Q: The target is an HTH iclR-type domain-containing protein from Betaproteobacteria, possibly just one domain of it.

Target sequence: MASRYDNAAQQRILRAVVVLAGNEFMGIAPGELAKALGESPSTATRDLHNMKEAGFAEQIQETGRWRLGPKVVQISYAFSTELARAESRLAEVKNRYTREP

Starting minibinder: SEESLRELLRLAYEAVETGNYREFFNLFKEIVKKGTPEDRGVAILIARNYILNDEEFREKFKESMGEDVAEVLFKFLRRL

Modelled complex:
Amino acid sequence: MASRYDNAAQQRILRAVVVLAGNEFMGIAPGELAKALGESPSTATRDLHNMKEAGFAEQIQETGRWRLGPKVVQISYAFSTELARAESRLAEVKNRYTREP
Amino acid sequence: SEESLRELLRLAYEAVETGNYREFFNLFKEIVKKGTPEDRGVAILIARNYILNDEEFREKFKESMGEDVAEVLFKFLRRL
């Protein structure tokens, strides 16, 4: 079944993030990303630079290959914090409504 | 292993892309619990994309995570 999203560019960038995650050690070249996405090399290169601006990709200076940027790790930690806060609030609410006899 | 955890991310993306939200949520919870920071972050970005753009996904997310927790996370993900 096809995706319910209409924004092909948004879906392409999400796929790019997934592909970069699979290549975290050595990174990938823009041509390799283009092939994985089914896009032109120029589109893949533009996507990588746009992702770099947002912190989602970074270029390895020594090789010119691309890997996930630091924003992904920052999001991971921020999410974990928010989840812990939400779970703590839920536990507090339950304690109030289940007062000891 | 790291290869096993990376396989979970790939499977989660395939699940949500084909509309198998139940499978996605099972894998998502596993990745959030046991994944590397990178894998968690990517899984979160996948979830965010669908939360912002797909009402059915939002409803199923609430069912899976609980309504109170889901609302806090929606506010977080919208700010992101």
């Amino acid at each position: 079944m096809a995706s319910r999203y209409d924004n092909a560019a948004q879906q392409r960038i999400l796929r790019a993030v997934v592909v970069l995650a699979g290549n975290e050690f050595m990174g990938i070249a823009p041509g390799e990303l283009a092939k994985a996405l089914g896009e032109s090399p120029s589109t893949a290169t533009r996507d990588l630079h746009n992702m770099k601006e947002a912190g989602f990709a970074e270029q390895i200076q020594e090789t010119g290959r691309w890997r996930l940027g630091p924003k992904v790790v920052q999001i991971s930690y921020a999410f974990s914090t928010e989840l812990a806060r939400a779970e703590s609030r839920l536990a507090e609410v339950k304690n109030r409504y289940t007062r000891e006899p | 292993s790291e290869e096993s955890l990376r396989e979970l991310l790939r499977l989660a993306y395939e699940a949500v892309e084909t509309g198998n939200y139940r499978e996605f949520f099972n894998l998502f919870k596993e990745i959030v619990k046991k994944g590397t920071p990178e894998d968690r972050g990517v899984a979160i970005l996948i979830a965010r994309n669908y939360i912002l753009n797909d009402e059915e996904f939002r409803e199923k997310f609430k069912e899976s995570m609980g309504e109170d927790v889901a609302e806090v996370l929606f506010k977080f993900l919208r700010r992101l």

A: All structures and binding outcomes here are computed predictions, not measurements.

Q: Is the E38S/I46V variant predicted to retain less affinity than its parent, the starting design?

A: Yes, far less. Binder S38 hydrogen-bonds to target E24, relieving a like-charge pairing, but gives up E38's packing on target L68 and V73. The shorter V46 keeps target L14 and loses V18, while binder L73 loses target E82 and L83. Lost packing may outweigh the new bond, though neither replacement can be blamed individually.

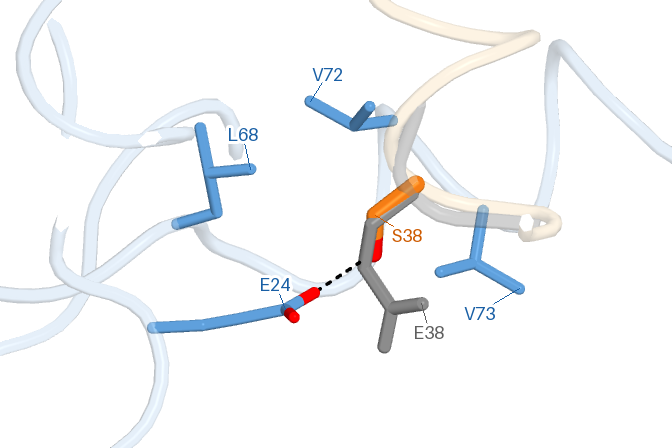
E38S near target E24, L68 and V73, with the old side chain gray, the new one orange and target residues blue. Throughout, dashed lines are the polar contacts of just the one model drawn; some don't hold up in repeat predictions, and the text doesn't count them.

Q: Would dropping R6E from the panel mean missing a better binder?

A: No, predicted binding declines steeply. In the parent, R6 on the first helix forms a salt bridge with target E24. The variant has no reliable placement, plausibly because glutamate turns that attraction into repulsion.

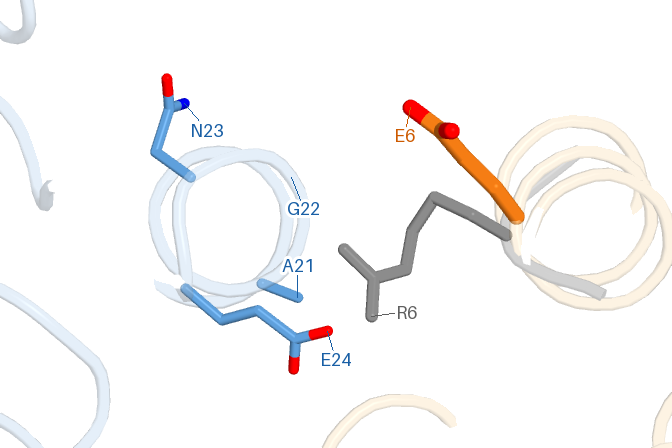
R6E overlaid on the parent's pose, near target A21, G22 and E24.

Q: What's the predicted binding verdict on I44E/E56K?

A: Unfavorable: much weaker, with an uncertain pose. Binder I44, on the third helix, packs against target I75 and F79, a greasy patch ill suited to a charge. That makes I44E the likelier cause, since binder E56 has no steady contact, but the two change together.

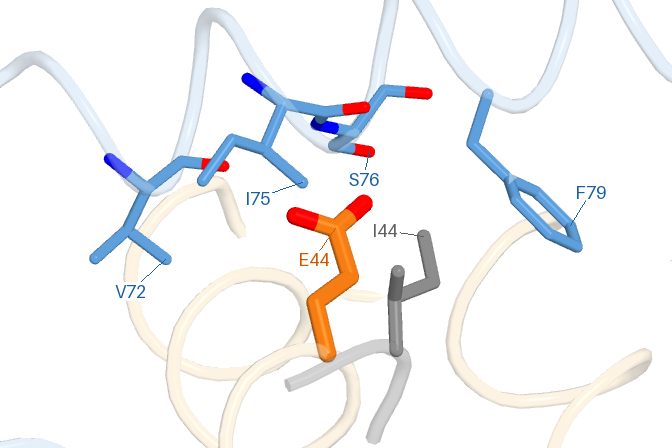
I44E overlaid on the parent's pose, beside target I75 and F79.

Q: Weaker or stronger in the prediction: the binder with R40Y/E56Y?

A: Much weaker, and its position on the target is unresolved. The parent's R40 only grazes target S76, and its E56 makes no lasting contact. These sparse contacts don't explain the loss.

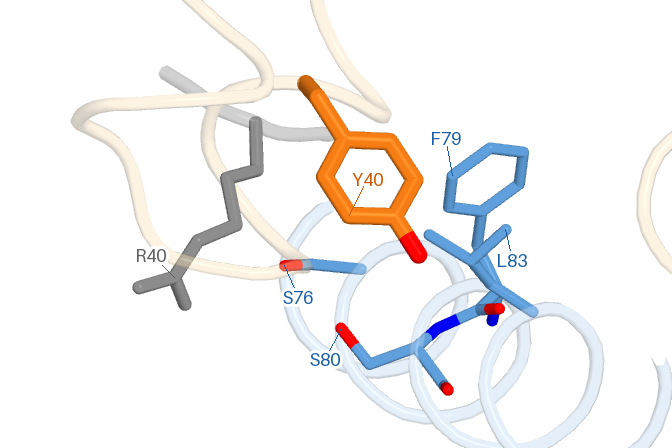
R40Y overlaid on the parent's pose, near target S76, F79, S80 and L83.

Q: Is M65Y expected to retain less affinity than the parent?

A: Yes, far less. Binder M65, on the fourth helix, just brushes target L83. With the larger, stiffer tyrosine no dependable complex emerges, and that one light contact doesn't show why.

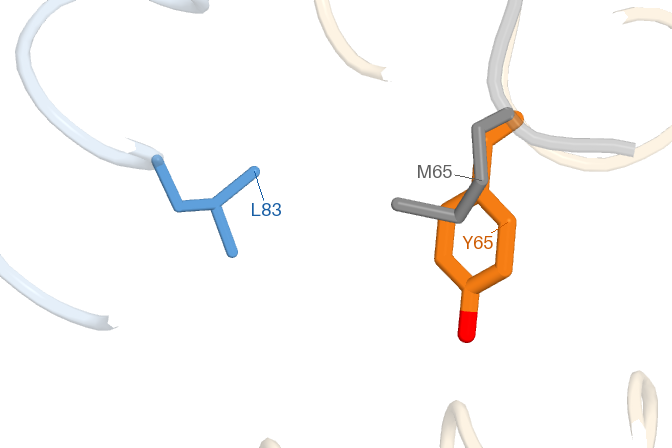
M65Y overlaid on the parent's pose, next to target L83.

Q: I'm tempted to drop R22E. Would I miss a better binder?

A: No, drop it; modelled binding falls sharply and the docking becomes uncertain. Binder R22, on the second helix, has no consistent contact with the target, so any effect of reversing its charge is presumably indirect.

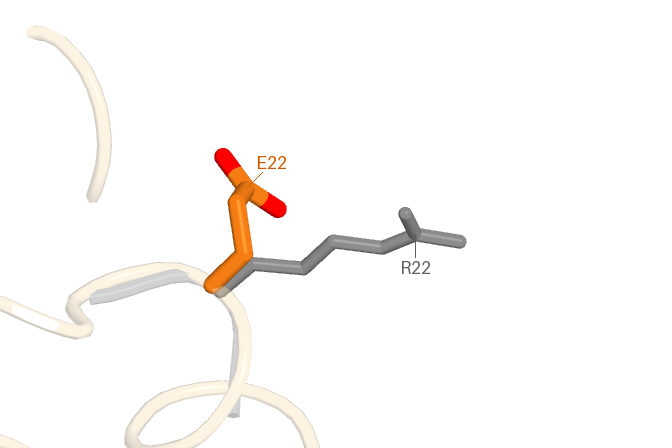
R22E overlaid on the parent's pose, with no target residue close enough to draw.

Q: What's the computed verdict on R79Q?

A: Unfavorable: far weaker binding, with no trustworthy pose. Binder R79, near the end of the fifth helix, lightly touches target E82. Neutral glutamine may forfeit an attraction to that acid, although the parent shows no salt bridge there.

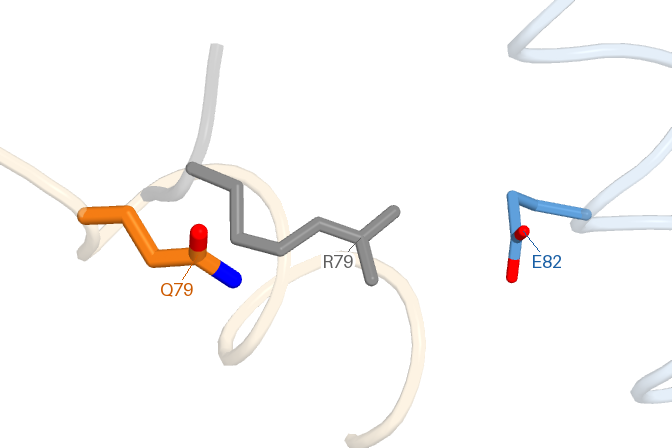
R79Q overlaid on the parent's pose, near target E82.

Q: Weaker or stronger: the binder with G41I?

A: Predicted to be much weaker, with its placement in doubt. Binder G41 skims target V72 and S76. Glycine lets a helix approach closely, and a branched side chain probably finds too little room.

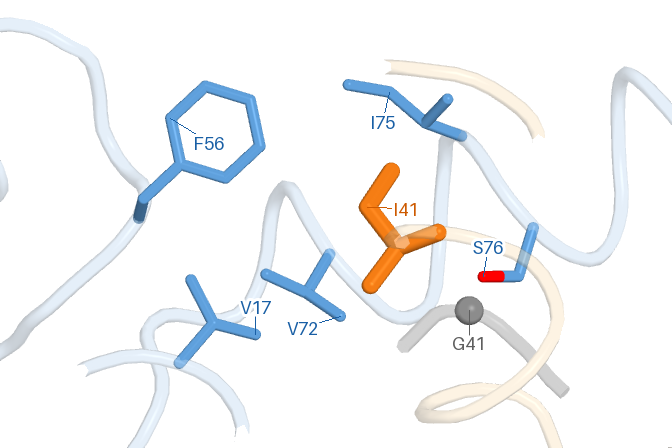
G41I among target V17, F56, V72, I75 and S76.

Q: Does R79H retain less predicted affinity than the parent?

A: Yes, much less, again without a settled pose. Histidine is shorter than arginine and mostly uncharged. Both replacements at binder position 79 fit a preference for a long, positive side chain near target E82, though the contact is thin evidence.

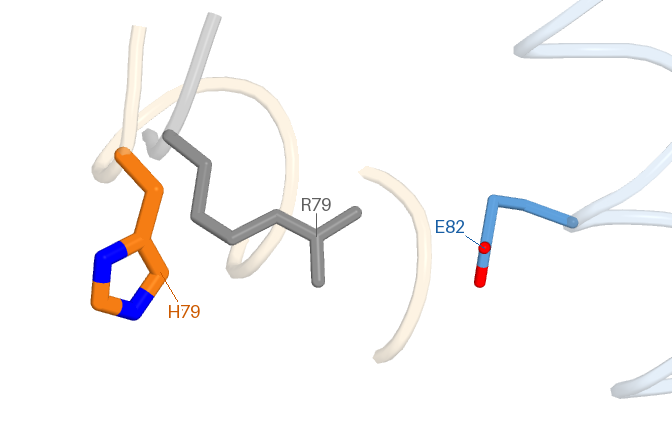
R79H overlaid on the parent's pose, near target E82.

Q: Would leaving out V32Q/K60A mean missing a better binder?

A: No, expected binding drops heavily, and the variant can't be placed with confidence. Binder V32, on the second helix, rests against target F79, whereas binder K60 has no stable contact. Polar glutamine may suit that ring poorly, but its effect isn't isolated.

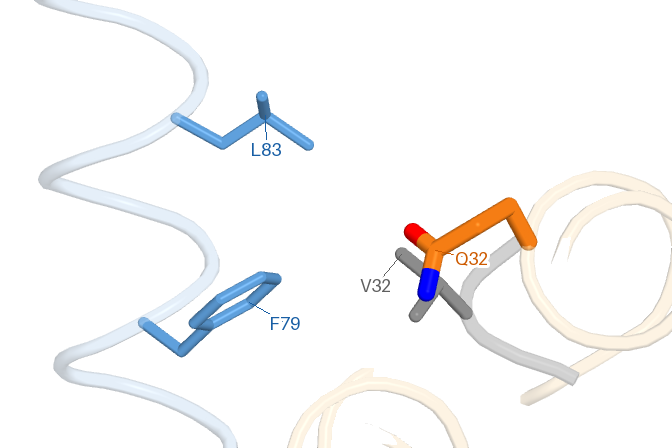
V32Q overlaid on the parent's pose, beside target F79 and L83.

Q: What's the modelled verdict on E38D/D54N?

A: Unfavorable: much weaker binding and an unreliable pose. Aspartate keeps binder E38's negative charge near target E24, with less length to reach target L68 and V73. Binder D54, in a loop, grazes target R4, and asparagine removes its charge. Either replacement could matter.

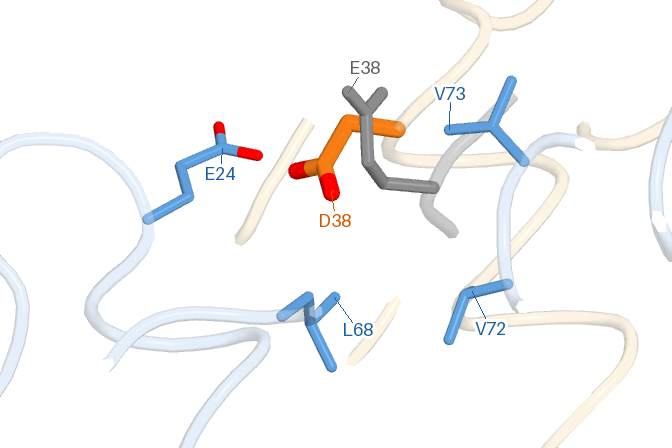
E38D overlaid on the parent's pose, near target E24, L68 and V73.

Q: Weaker or stronger in the prediction: the binder with Y13L/N49A?

A: Stronger, so it becomes the parent. Binder L13 keeps the tyrosine's packing on target L14 and R15 but lets go of V18. Binder A49 sits against target L14, as the asparagine does. Two polar links appear: a salt bridge from binder E17 to target R15, and a hydrogen bond from binder Y50 to target Q11. Meanwhile, binder L45 and I46 stop packing on target I75 and V18, respectively. Smaller side chains may let the helices settle so those links can form, but the credit belongs to the pair.

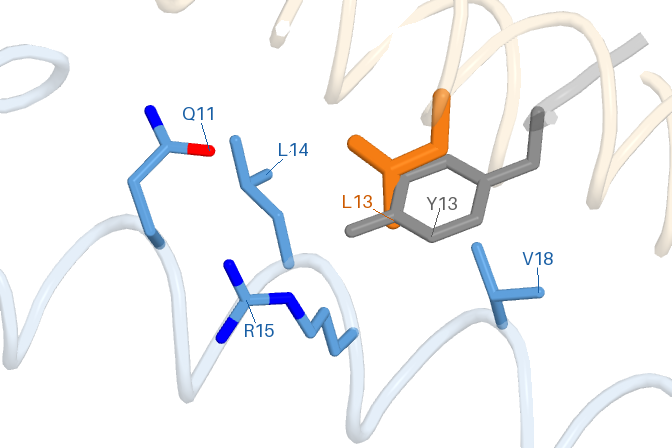
Y13L beside target Q11, L14, R15 and V18.

Q: Is G41I/I44G expected to retain less affinity than this new parent?

A: Yes, far less, with no clear docking. It adds bulk at binder position 41 and removes the side chain that packs on target I75 and F79 one turn along. Glycine at 44 may also loosen the helix, and it doesn't rescue isoleucine at 41.

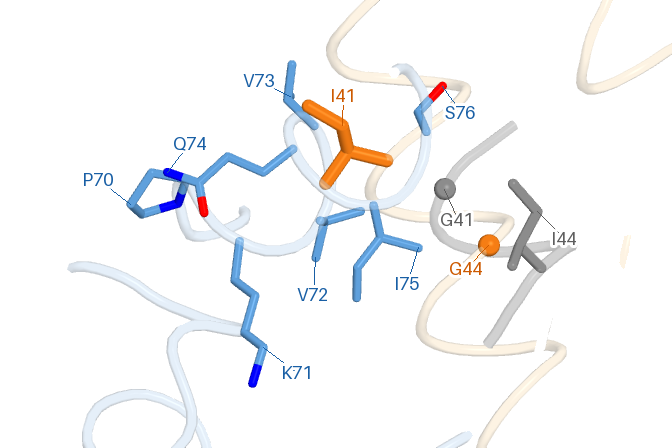
G41I/I44G overlaid on the parent's pose, along target P70 through S76.

Q: I'm tempted to drop V42A. Would I miss a better binder?

A: No, it is predicted to bind about the same, and the parent stays. Binder V42 packs on target V17, V18 and L68, whereas alanine only brushes V17, A21 and V72. New packing of binder L45 on target V17 and binder L77 on target F79 may compensate.

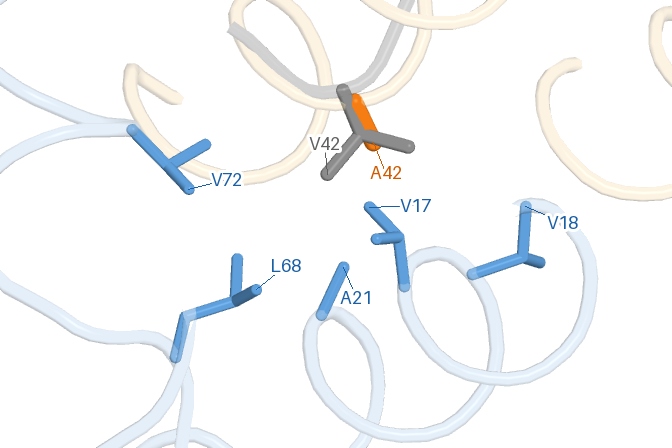
V42A among target V17, V18, A21, L68 and V72.

Q: What's the predicted verdict on I46L?

A: Unfavorable: much weaker binding. The parent's I46 touches target L14 and V18 only lightly. Leucine packs on L14, and so does binder Y50, but binder L13 loses that residue and binder F28 loses target F79. Moving the side chain's branch seems to improve one contact at the expense of others.

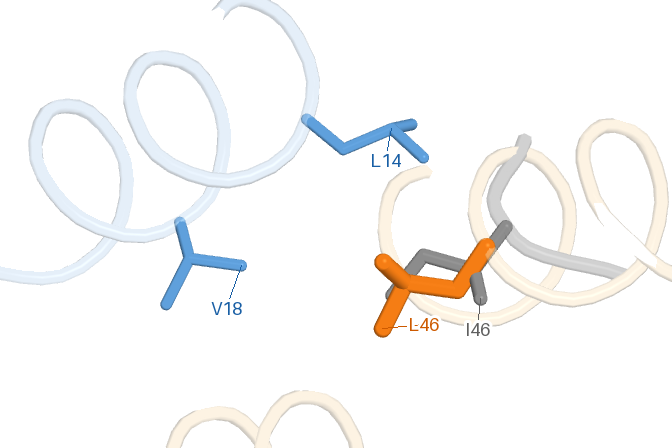
I46L beside target L14 and V18.

Q: Weaker or stronger: the binder with R10V/I44M?

A: Much weaker as modelled, with an ambiguous pose. Binder R10 just grazes target V18, while binder I44 packs on target I75 and F79. Methionine stays hydrophobic but is more flexible and may fit less snugly. Every replacement at 44 comes with a second change, so its role remains an inference.

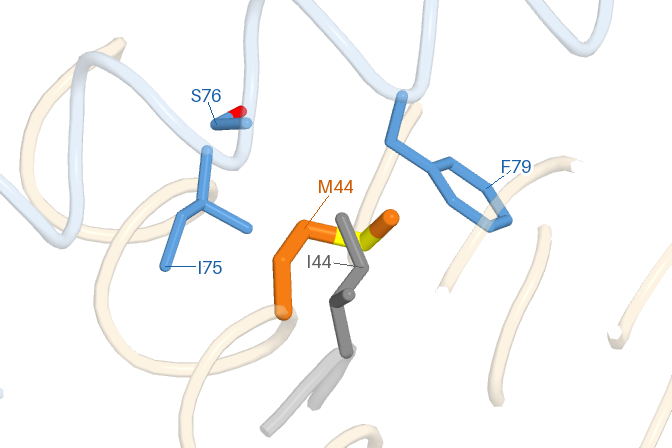
I44M overlaid on the parent's pose, beside target I75, S76 and F79.

Q: Does L45F/N53I retain less predicted affinity than the parent?

A: Yes, far less, and no convincing arrangement emerges. Binder L45 lies against target F56, where a bulkier ring may crowd the fit. Binder N53 skims target S3 and Q10, polar neighbors that offer isoleucine little. Their contributions can't be separated.

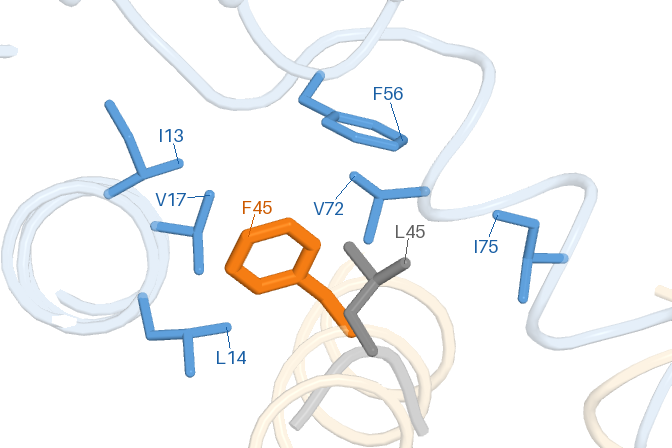
L45F overlaid on the parent's pose, among target L14, V17, F56 and I75.

Q: Would dropping L73F mean missing a better binder?

A: No, computed binding declines markedly. Binder L73, on the fifth helix, packs on target F79 and L83, but phenylalanine keeps only F79. Binder F28 also loses target F79, and binder V69 loses target A86, suggesting that the ring props the surfaces apart.

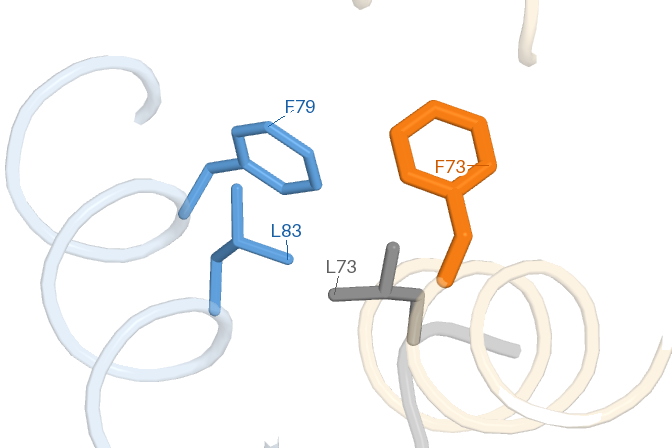
L73F beside target F79 and L83.

Q: What's the predicted verdict on M65Y in the current parent?

A: Favorable: stronger binding, and it is carried forward. Binder Y65 packs on target L83, which methionine only brushes, and binder L77 gains packing on target F79. The same replacement fares far worse in the starting design, so its benefit depends on Y13L/N49A. Perhaps that pair seats the binder in a way that accommodates the ring.

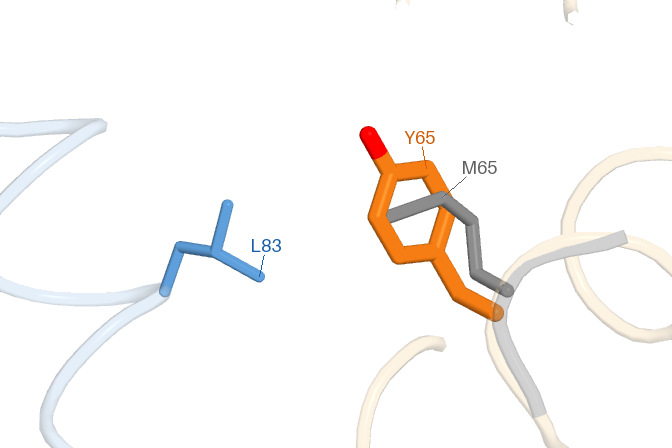
M65Y next to target L83.

Q: Which design is best overall?

A: Y13L/N49A/M65Y, which has a confidently modelled interface and is predicted to bind better than the start.

Final sequence: SEESLRELLRLALEAVETGNYREFFNLFKEIVKKGTPEDRGVAILIARAYILNDEEFREKFKESYGEDVAEVLFKFLRRL

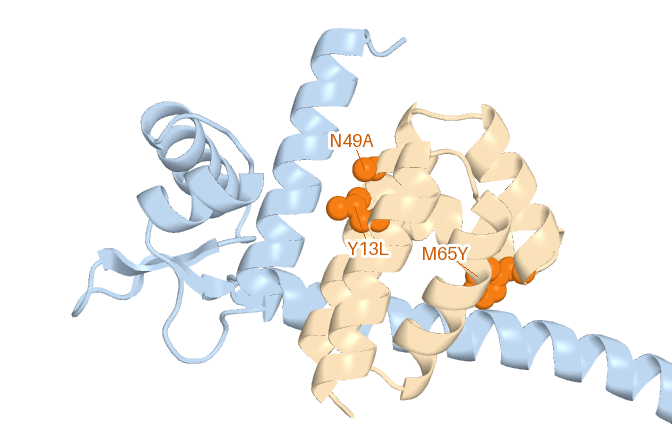
The final complex, with the target pale blue, the binder pale orange and side chains that differ from the start as orange spheres.

Q: What does this target want from a binder?

A: The predictions favor closely fitted hydrophobic side chains. Binder F28, V32, I44, L73, F76 and L77 gather around target F79. Binder L45 meets target F56, binder V69 and V72 meet target A86, and binder P37 and E38 lie against target V73. Leucine at 13 and alanine at 49 are favored together against target L14, and with them in place, so is tyrosine at 65 against target L83. Position 42 tolerates valine or alanine.

Polar links complete the modelled interface: binder E17 to target R15, binder Y50 to target Q11, and binder P37's backbone and R40 to target S76. Binder R6 ends up hydrogen-bonded to the backbone of target A21.

The predictions argue against replacing the binder's arginines at 6, 22 and 79, adding bulk at G41, or using leucine at 46 or phenylalanine at 73. More tentatively, since the evidence comes from paired replacements, they disfavor shortening E38, putting polar groups at 32 or 44, and enlarging L45.